Client: Here is my target, a DUF4219 domain-containing protein, or possibly one domain of it: MSLPVLDGKNYERWHIQMKALFGYQEVLEVVQHGYQIIDEEGTEAQRAAFRESKKKDCKALCMIHQCVDESNFEEIANVKTAKEAWDTLEKSYAGAEKVKKVKLQTLRREYELLQMKKGESIAEYFTKIGSLSNLMKGCGEAVRDQLVVEKVLRTLTSKFDHVVVAIEESKDLESFKIEELQSSLEAHE

And here is the starting nanobody: EVQLVESGGGLVQAGGSLRLSCAASGFTLSNYPMTWYRQAPGKEREWVAAITRRGTILYADSVKGRFTISRDNSKNTVYLQMNSLKPEDTAVYYCNVFNFGERGRLEQYWGQGTQVTVSS

Structure prediction before any mutation:
Amino acid sequence: MSLPVLDGKNYERWHIQMKALFGYQEVLEVVQHGYQIIDEEGTEAQRAAFRESKKKDCKALCMIHQCVDESNFEEIANVKTAKEAWDTLEKSYAGAEKVKKVKLQTLRREYELLQMKKGESIAEYFTKIGSLSNLMKGCGEAVRDQLVVEKVLRTLTSKFDHVVVAIEESKDLESFKIEELQSSLEAHE
Amino acid sequence: EVQLVESGGGLVQAGGSLRLSCAASGFTLSNYPMTWYRQAPGKEREWVAAITRRGTILYADSVKGRFTISRDNSKNTVYLQMNSLKPEDTAVYYCNVFNFGERGRLEQYWGQGTQVTVSS
């Protein structure tokens, strides 16, 4: 089993995978909440709990170090606890996730507003939809092919109204491939 | 062999009427969408009226209220009744049938066309 490696592009997936790994290794508590502070006036049970907690912290910190690339390692190289390392990486990537979410909302709006323009070719329109779909996928939202087909059919110019009705009357609209739909529409152009 | 043969075109004065026919052979026309297209000189071909397999009828905005498409299954023929004709209706009128083949791939057949000329 290969270890996940944080590379600046995969923080959300890396974070999920690391939490699962911390759970499996029984170190998640010290990563999230820190290791137990020593009470030198405590019982032997309390001192033993501190030693176990510190051991788990060291284990988790080593796991984090092995699961980051060189750039991310430099951000946490001087950090002495697993919690500090984990929180430092989370803070470093919180801005990037926020930007990605804002970008996705803009792309969703553009996708919903996109319509075929008068005089635009079918090839030009499909290129626009494909480009927006790919950008949305890069921000974490893939659009299913059936939804793309439905989007196209409701946003074509009136030049294609008779083709649209005929396609919608067919009994297997869900089997249409995007490239076959494009070819069919180009034949009516 | 699939054939579509248009007839009924001609010269008519503005405000007049013509009835176009599209006779189909080699297939049963009621199984397929049938469309009338027209093409004026120097212009792109445009659809004007269609009747779908299920009998849904559509018209382009430019001909609504003036043109009527109908189908006679006993004669394997589609008609286009053109009333209140205008000079801008002058074009070669084509009959088209299409079918969705494998995975939605379009197959279509065209007639040779019939000339309609509307004089002012």
């Amino acid at each position: 089993m290969s270890l996940p490696v944080l590379d600046g592009k995969n923080y959300e997936r890396w974070h999920i995978q690391m939490k699962a790994l911390f759970g499996y290794q029984e170190v998640l508590e010290v990563v999230q909440h820190g290791y137990q502070i020593i009470d030198e006036e405590g019982t032997e049970a309390q001192r033993a709990a501190f030693r176990e907690s510190k051991k788990k912290d060291c284990k988790a910190l080593c796991m984090i170090h092995q699961c980051v690339d060189e750039s991310n390692f430099e951000e946490i190289a001087n950090v002495k606890t697993a919690k500090e390392a984990w929180d430092t990486l989370e803070k470093s990537y919180a801005g990037a996730e926020k930007v990605k979410k804002v970008k996705l909302q803009t792309l969703r709006r553009e996708y919903e507003l996109l319509q075929m323009k008068k005089g635009e070719s079918i090839a030009e329109y499909f290129t626009k939809i494909g480009s927006l779909s790919n950008l949305m996928k890069g921000c974490g939202e893939a659009v299913r092919d059936q939804l793309v087909v439905e989007k196209v059919l409701r946003t074509l110019t009136s030049k294609f109204d008779h083709v649209v009705v005929a396609i919608e009357e067919s009994k297997d609209l869900e089997s249409f491939k995007i490239e076959e739909l494009q070819s069919s529409l180009e034949a009516h152009e | 062999e699939v054939q579509l043969v248009e007839s009924g075109g001609g010269l008519v004065q503005a405000g007049g009427s013509l009835r176009l026919s599209c006779a189909a052979s080699g297939f049963t026309l009621s199984n397929y969408p049938m469309t009338w297209y027209r093409q004026a000189p120097g212009k792109e071909r445009e659809w004007v009226a269609a009747i779908t397999r299920r009998g849904t009828i559509l018209y382009a905005d430019s001909v609504k209220g003036r043109f009527t498409i109908s189908r006679d299954n006993s004669k394997n023929t589609v008609y286009l009744q053109m009333n209140s004709l205008k000079p801008e209706d002058t074009a070669v009128y084509y009959c088209n049938v299409f079918n969705f083949g494998e995975r939605g791939r379009l197959e279509q057949y065209w007639g040779q066309g019939t000339q309609v000329t509307v004089s002012s």

How does it sit?

Consultant: It lies against a mostly helical surface near the end of the target sequence. All the structures and binding outcomes here are predicted, and none is measured. Numbering runs sequentially along each chain, without an antibody scheme.

The binder's Thr35, Tyr37 and Trp47 gather around target His162. From CDR2, Thr52, Arg54 and Thr56 hydrogen-bond to target Glu169, while Leu58 rests on target Val165. From CDR3, Phe98, Phe100 and Leu106 together cover target Ala166, Ile167, Ser184 and His188. This is our initial working design.

Client: What does T52S do in CDR2?

Consultant: It is predicted to leave stability about the same. Serine keeps the hydrogen bond to target Glu169 but gives up threonine's packing against it. Binder Arg53 and Arg54 gain hydrogen bonds with Glu169, while the framework loses some contact with target His162 and Ser158. The methyl group seems dispensable, but Thr52 stays.

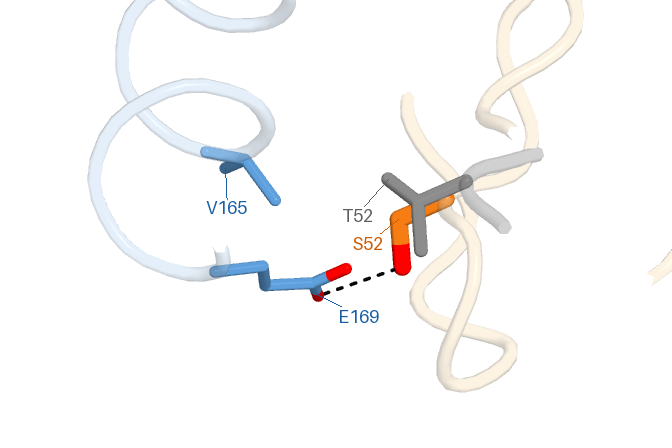
T52S beside target Val165 and Glu169, with the old side chain gray, the new one orange and target residues blue. Here and below, any dashes link polar atoms that lie close in one sampled model; only those that persist from model to model count as bonds in the text.

Client: And L58H, further along CDR2?

Consultant: That mutation is predicted to destabilize the complex. Leucine makes a hydrophobic contact with target Val165, and the histidine variant cannot be placed reliably. A polar ring may be a poor partner for valine.

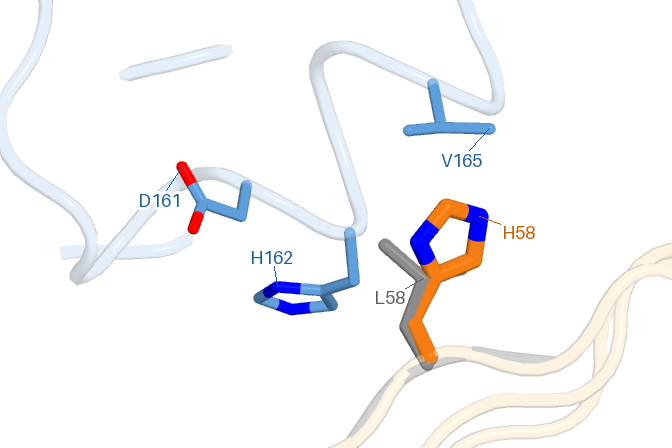
L58H, overlaid on the working design's pose, with target Asp161, His162 and Val165.

Client: What about L58N?

Consultant: Asparagine is also predicted to destabilize the complex. Its binding geometry is uncertain too, but both replacements put a polar group where leucine meets target Val165, which suggests a preference for nonpolar contact. Leu58 stays.

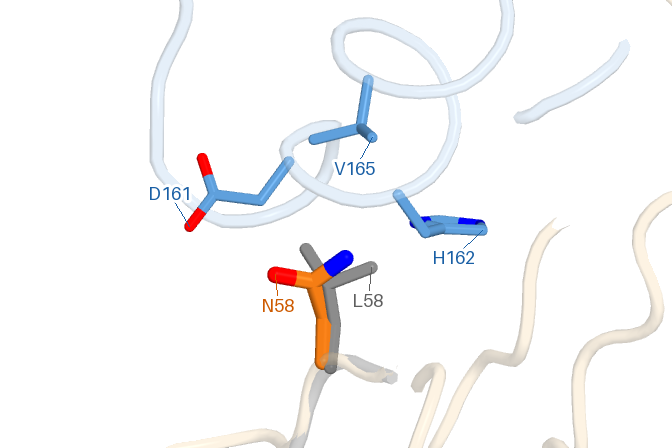
L58N, superimposed on the working design's pose, near target Asp161, His162 and Val165.

Client: How does T35L fare in CDR1?

Consultant: The prediction is a less stable complex. Threonine sits against target His162, and with leucine no dependable arrangement emerges. The larger side chain may crowd the histidine, or the lost hydroxyl may matter.

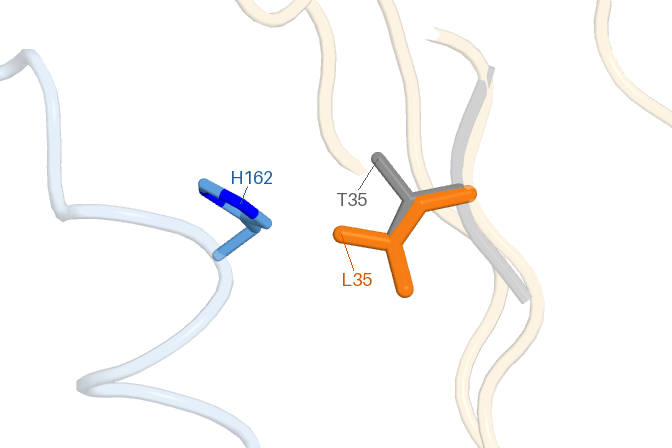
T35L, laid onto the working design's pose, beside target His162.

Client: What happens with Q108I in CDR3?

Consultant: Predicted stability hardly moves. Glutamine only grazes target Ala187 and His188, and isoleucine does the same, so the added hydrophobic surface probably has little to bury. Binder Arg103 also loses its packing against target Lys177. The working design keeps Gln108.

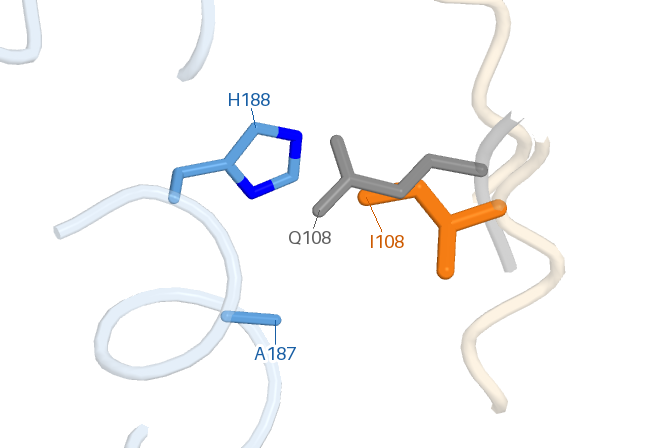
Q108I with target Ala187 and His188.

Client: And R103Q, in the same loop?

Consultant: It is predicted to neither stabilize nor destabilize the complex appreciably. Arginine lies against target Lys177, bringing positive charges together. Glutamine keeps the packing, removes the like-charge pairing and adds a hydrogen bond between the backbones. That looks favorable, so the contacts don't explain the lack of gain. Arg103 stays.

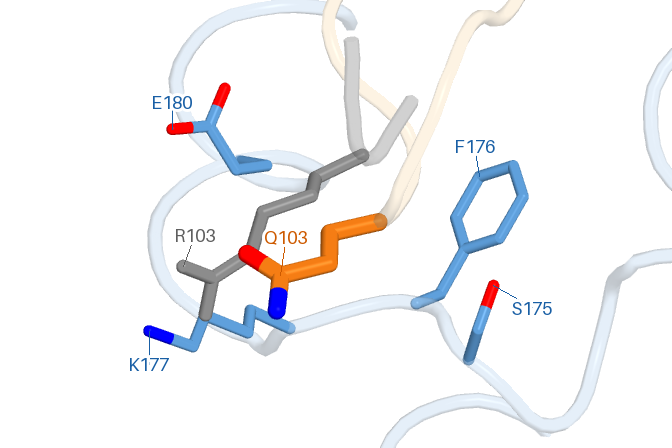
R103Q among target Ser175, Phe176, Lys177 and Glu180.

Client: What does R54P do to CDR2?

Consultant: The complex is expected to be about as stable as before. Proline still touches target Glu169 but cannot donate arginine's hydrogen bond to its backbone. That bond may contribute little, and the mutation is not carried forward.

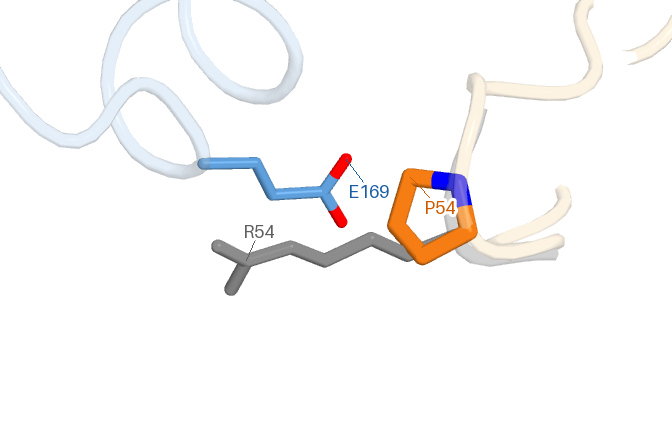
R54P next to target Glu169.

Client: How about R105H in CDR3?

Consultant: This variant is predicted to be neutral. Arginine only brushes target Glu180 and Ser184, whereas histidine hydrogen-bonds to Glu180. Meanwhile, binder Tyr37 loses its packing against target His162. The changes may offset each other, or both may be minor. Arg105 remains.

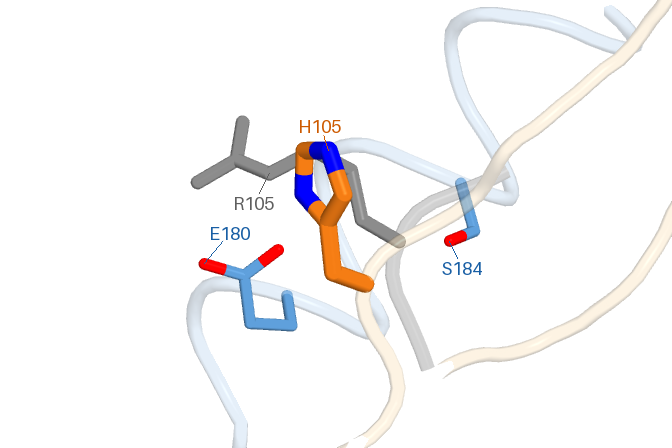
R105H near target Glu180 and Ser184.

Client: Back in CDR1, what about T35I?

Consultant: It is predicted to destabilize the complex. Threonine's contact with target His162 gives way to a model too uncertain to interpret. Isoleucine branches at the same carbon as threonine, so that shape alone seems insufficient. Like leucine, it is larger and lacks the hydroxyl.

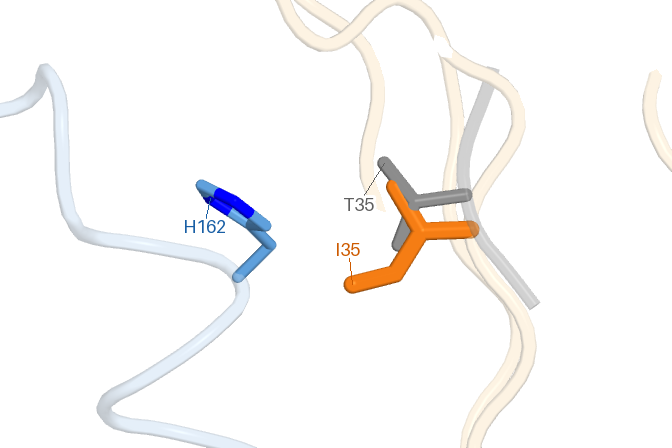
T35I beside target His162.

Client: What comes of T56R in CDR2?

Consultant: No real change in stability is predicted. Threonine's hydrogen bond to target Glu169 goes, and arginine leans on target Val165 without forming a salt bridge to the glutamate. Binder Arg53 and Arg54 gain hydrogen bonds with Glu169, which may compensate. Thr56 is retained.

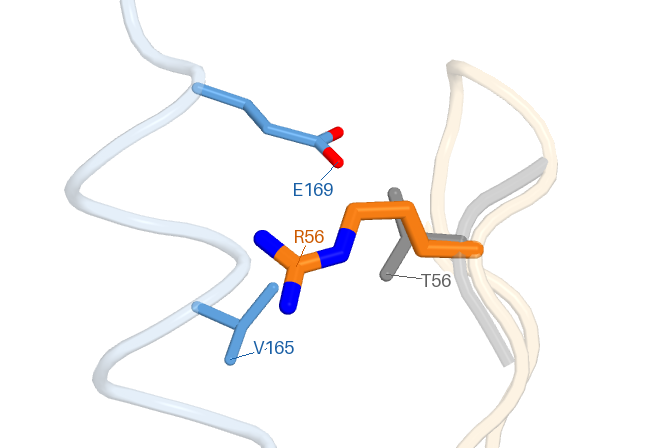
T56R with target Val165 and Glu169.

Client: And the same substitution nearby, T52R?

Consultant: Here arginine is predicted to destabilize the complex. Thr52 both nestles against target Glu169 and hydrogen-bonds to it, while the variant has no trustworthy placement. Since serine is tolerated, I infer that this position suits a small hydroxyl side chain and that opposite charge cannot make up for bulk.

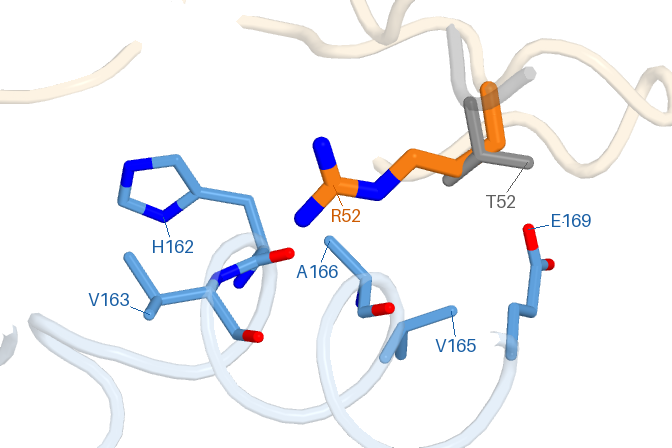
T52R, overlaid on the working design's pose, with target His162, Val163, Val165, Ala166 and Glu169.

Client: What does L106R do in CDR3?

Consultant: Destabilization is the predicted result. Leucine lies across target Ser184 and His188, and how the arginine variant sits is unresolved. Its positive charge or long reach may fit poorly there.

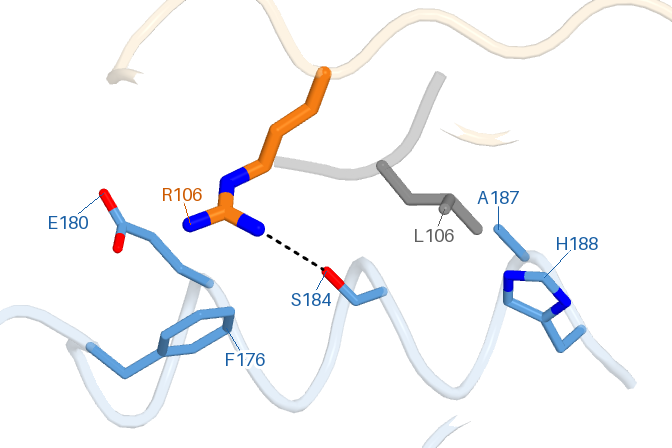
L106R among target Phe176, Glu180, Ser184, Ala187 and His188.

Client: And L106M?

Consultant: Methionine leaves predicted stability essentially unchanged. It covers target Ser184 and His188 as leucine does, plausibly because it is uncharged and similar in size. Binder Arg103 loses its packing against target Lys177. The working design is still the starting sequence.

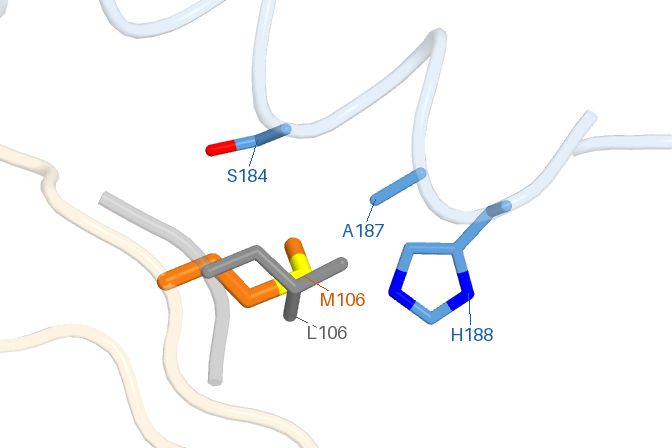
L106M near target Ser184, Ala187 and His188.

Client: What about P33N in CDR1?

Consultant: It is predicted to stabilize the complex greatly, and this variant becomes the working design. Asparagine rests on target Ala166, as proline does. Elsewhere, binder Arg54 comes against target Lys171 despite their like charges, binder Tyr37 loses its packing against target His162, and the backbone of binder Gly104 loses its hydrogen bond to target Ser184.

Those contacts don't account for such a large gain. Proline restricts the backbone and has no amide hydrogen, so replacing it might let CDR1 settle more comfortably, but that is an inference.

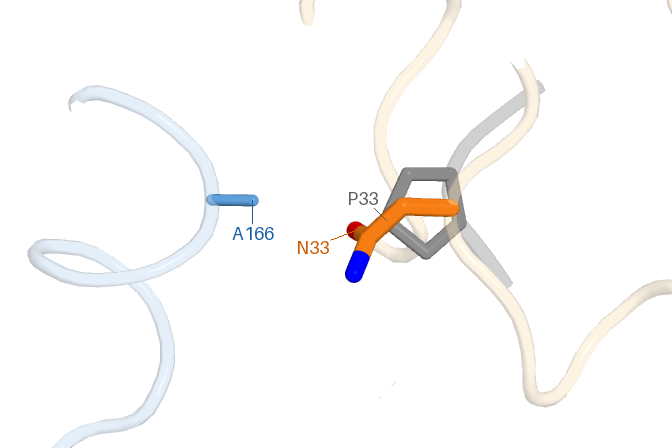
P33N beside target Ala166.

Client: With Asn33 in place, how does T35I fare?

Consultant: Against the new working design, it is again predicted to destabilize the complex. This time isoleucine can be placed, and it touches target His162 as threonine does. Keeping that contact is apparently not enough, which points again to threonine's size or polarity. Thr35 stays.

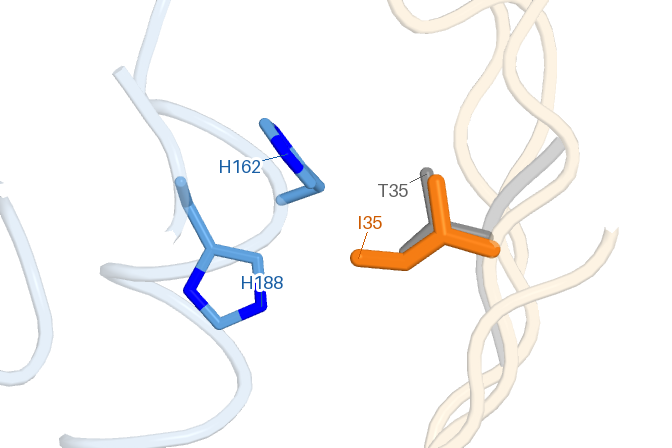
T35I with target His162 and His188.

Client: And L106E in CDR3?

Consultant: Glutamate is predicted to stabilize the complex, and it joins Asn33 in the working design. Before the mutation, Leu106 rests on target Ser184. Glu106 hydrogen-bonds to both Ser184 and His188 and also lies against that histidine. These polar target side chains can donate hydrogen bonds to a carboxylate, which may explain why glutamate helps where methionine is neutral and arginine hurts, though those variants both carry Pro33.

The surroundings shift too. Binder Phe100 reaches target Ser170 and Lys171, and binder Gln108 hydrogen-bonds to the backbone of target Ala187. Binder Arg54 leaves Lys171, ending that like-charge contact, while binder Tyr37 loses its hydrogen bond to His188.

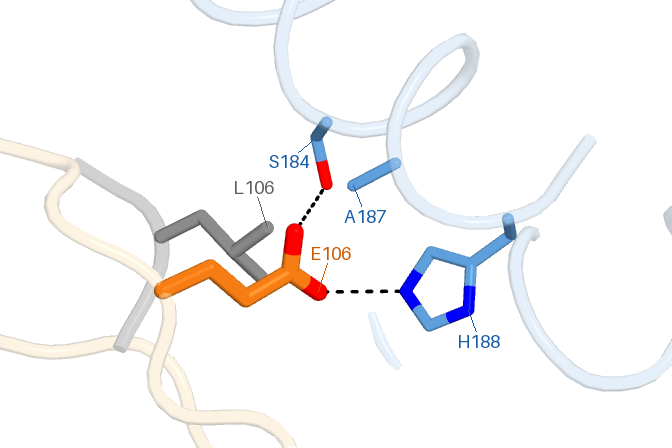
L106E with target Ser184, Ala187 and His188.

Client: Which design comes out best overall?

Consultant: The P33N/L106E variant, which is predicted to form a far more stable complex than the starting design, with a confidently modelled interface. Its sequence is: EVQLVESGGGLVQAGGSLRLSCAASGFTLSNYNMTWYRQAPGKEREWVAAITRRGTILYADSVKGRFTISRDNSKNTVYLQMNSLKPEDTAVYYCNVFNFGERGREEQYWGQGTQVTVSS

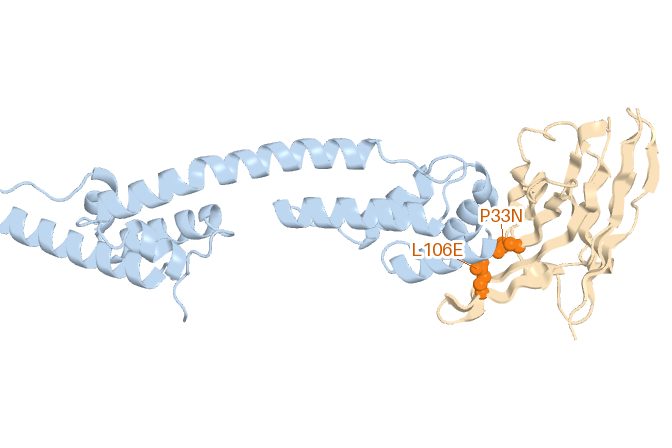
The whole final complex, with the target pale blue, the binder pale orange and the P33N/L106E side chains as orange spheres.

Client: So what does this target want from a binder?

Consultant: The predictions favor nonpolar cover over the target's Val165, Ala166 and Ile167, supplied by binder Leu58, Phe98 and Phe100, with polar partners on either side. Around target His162, they favor small, polar Thr35 alongside the binder's Tyr37, Trp47 and Ala50. The aromatic residues are never varied, so their importance is inferred from contacts alone.

Target Glu169 is served by a small hydroxyl side chain at binder position 52, while positions 54 and 56 tolerate the changes tried. Target Ser184 and His188 favor glutamate at binder position 106. Asparagine in place of proline at binder position 33 gives the largest predicted gain, for uncertain reasons.

On the binder, the predictions argue against larger hydrophobic residues at 35, polar replacements at 58, and arginine at 52 or 106. The mutations tried at 103, 105 and 108 make little predicted difference, even when they add a hydrogen bond.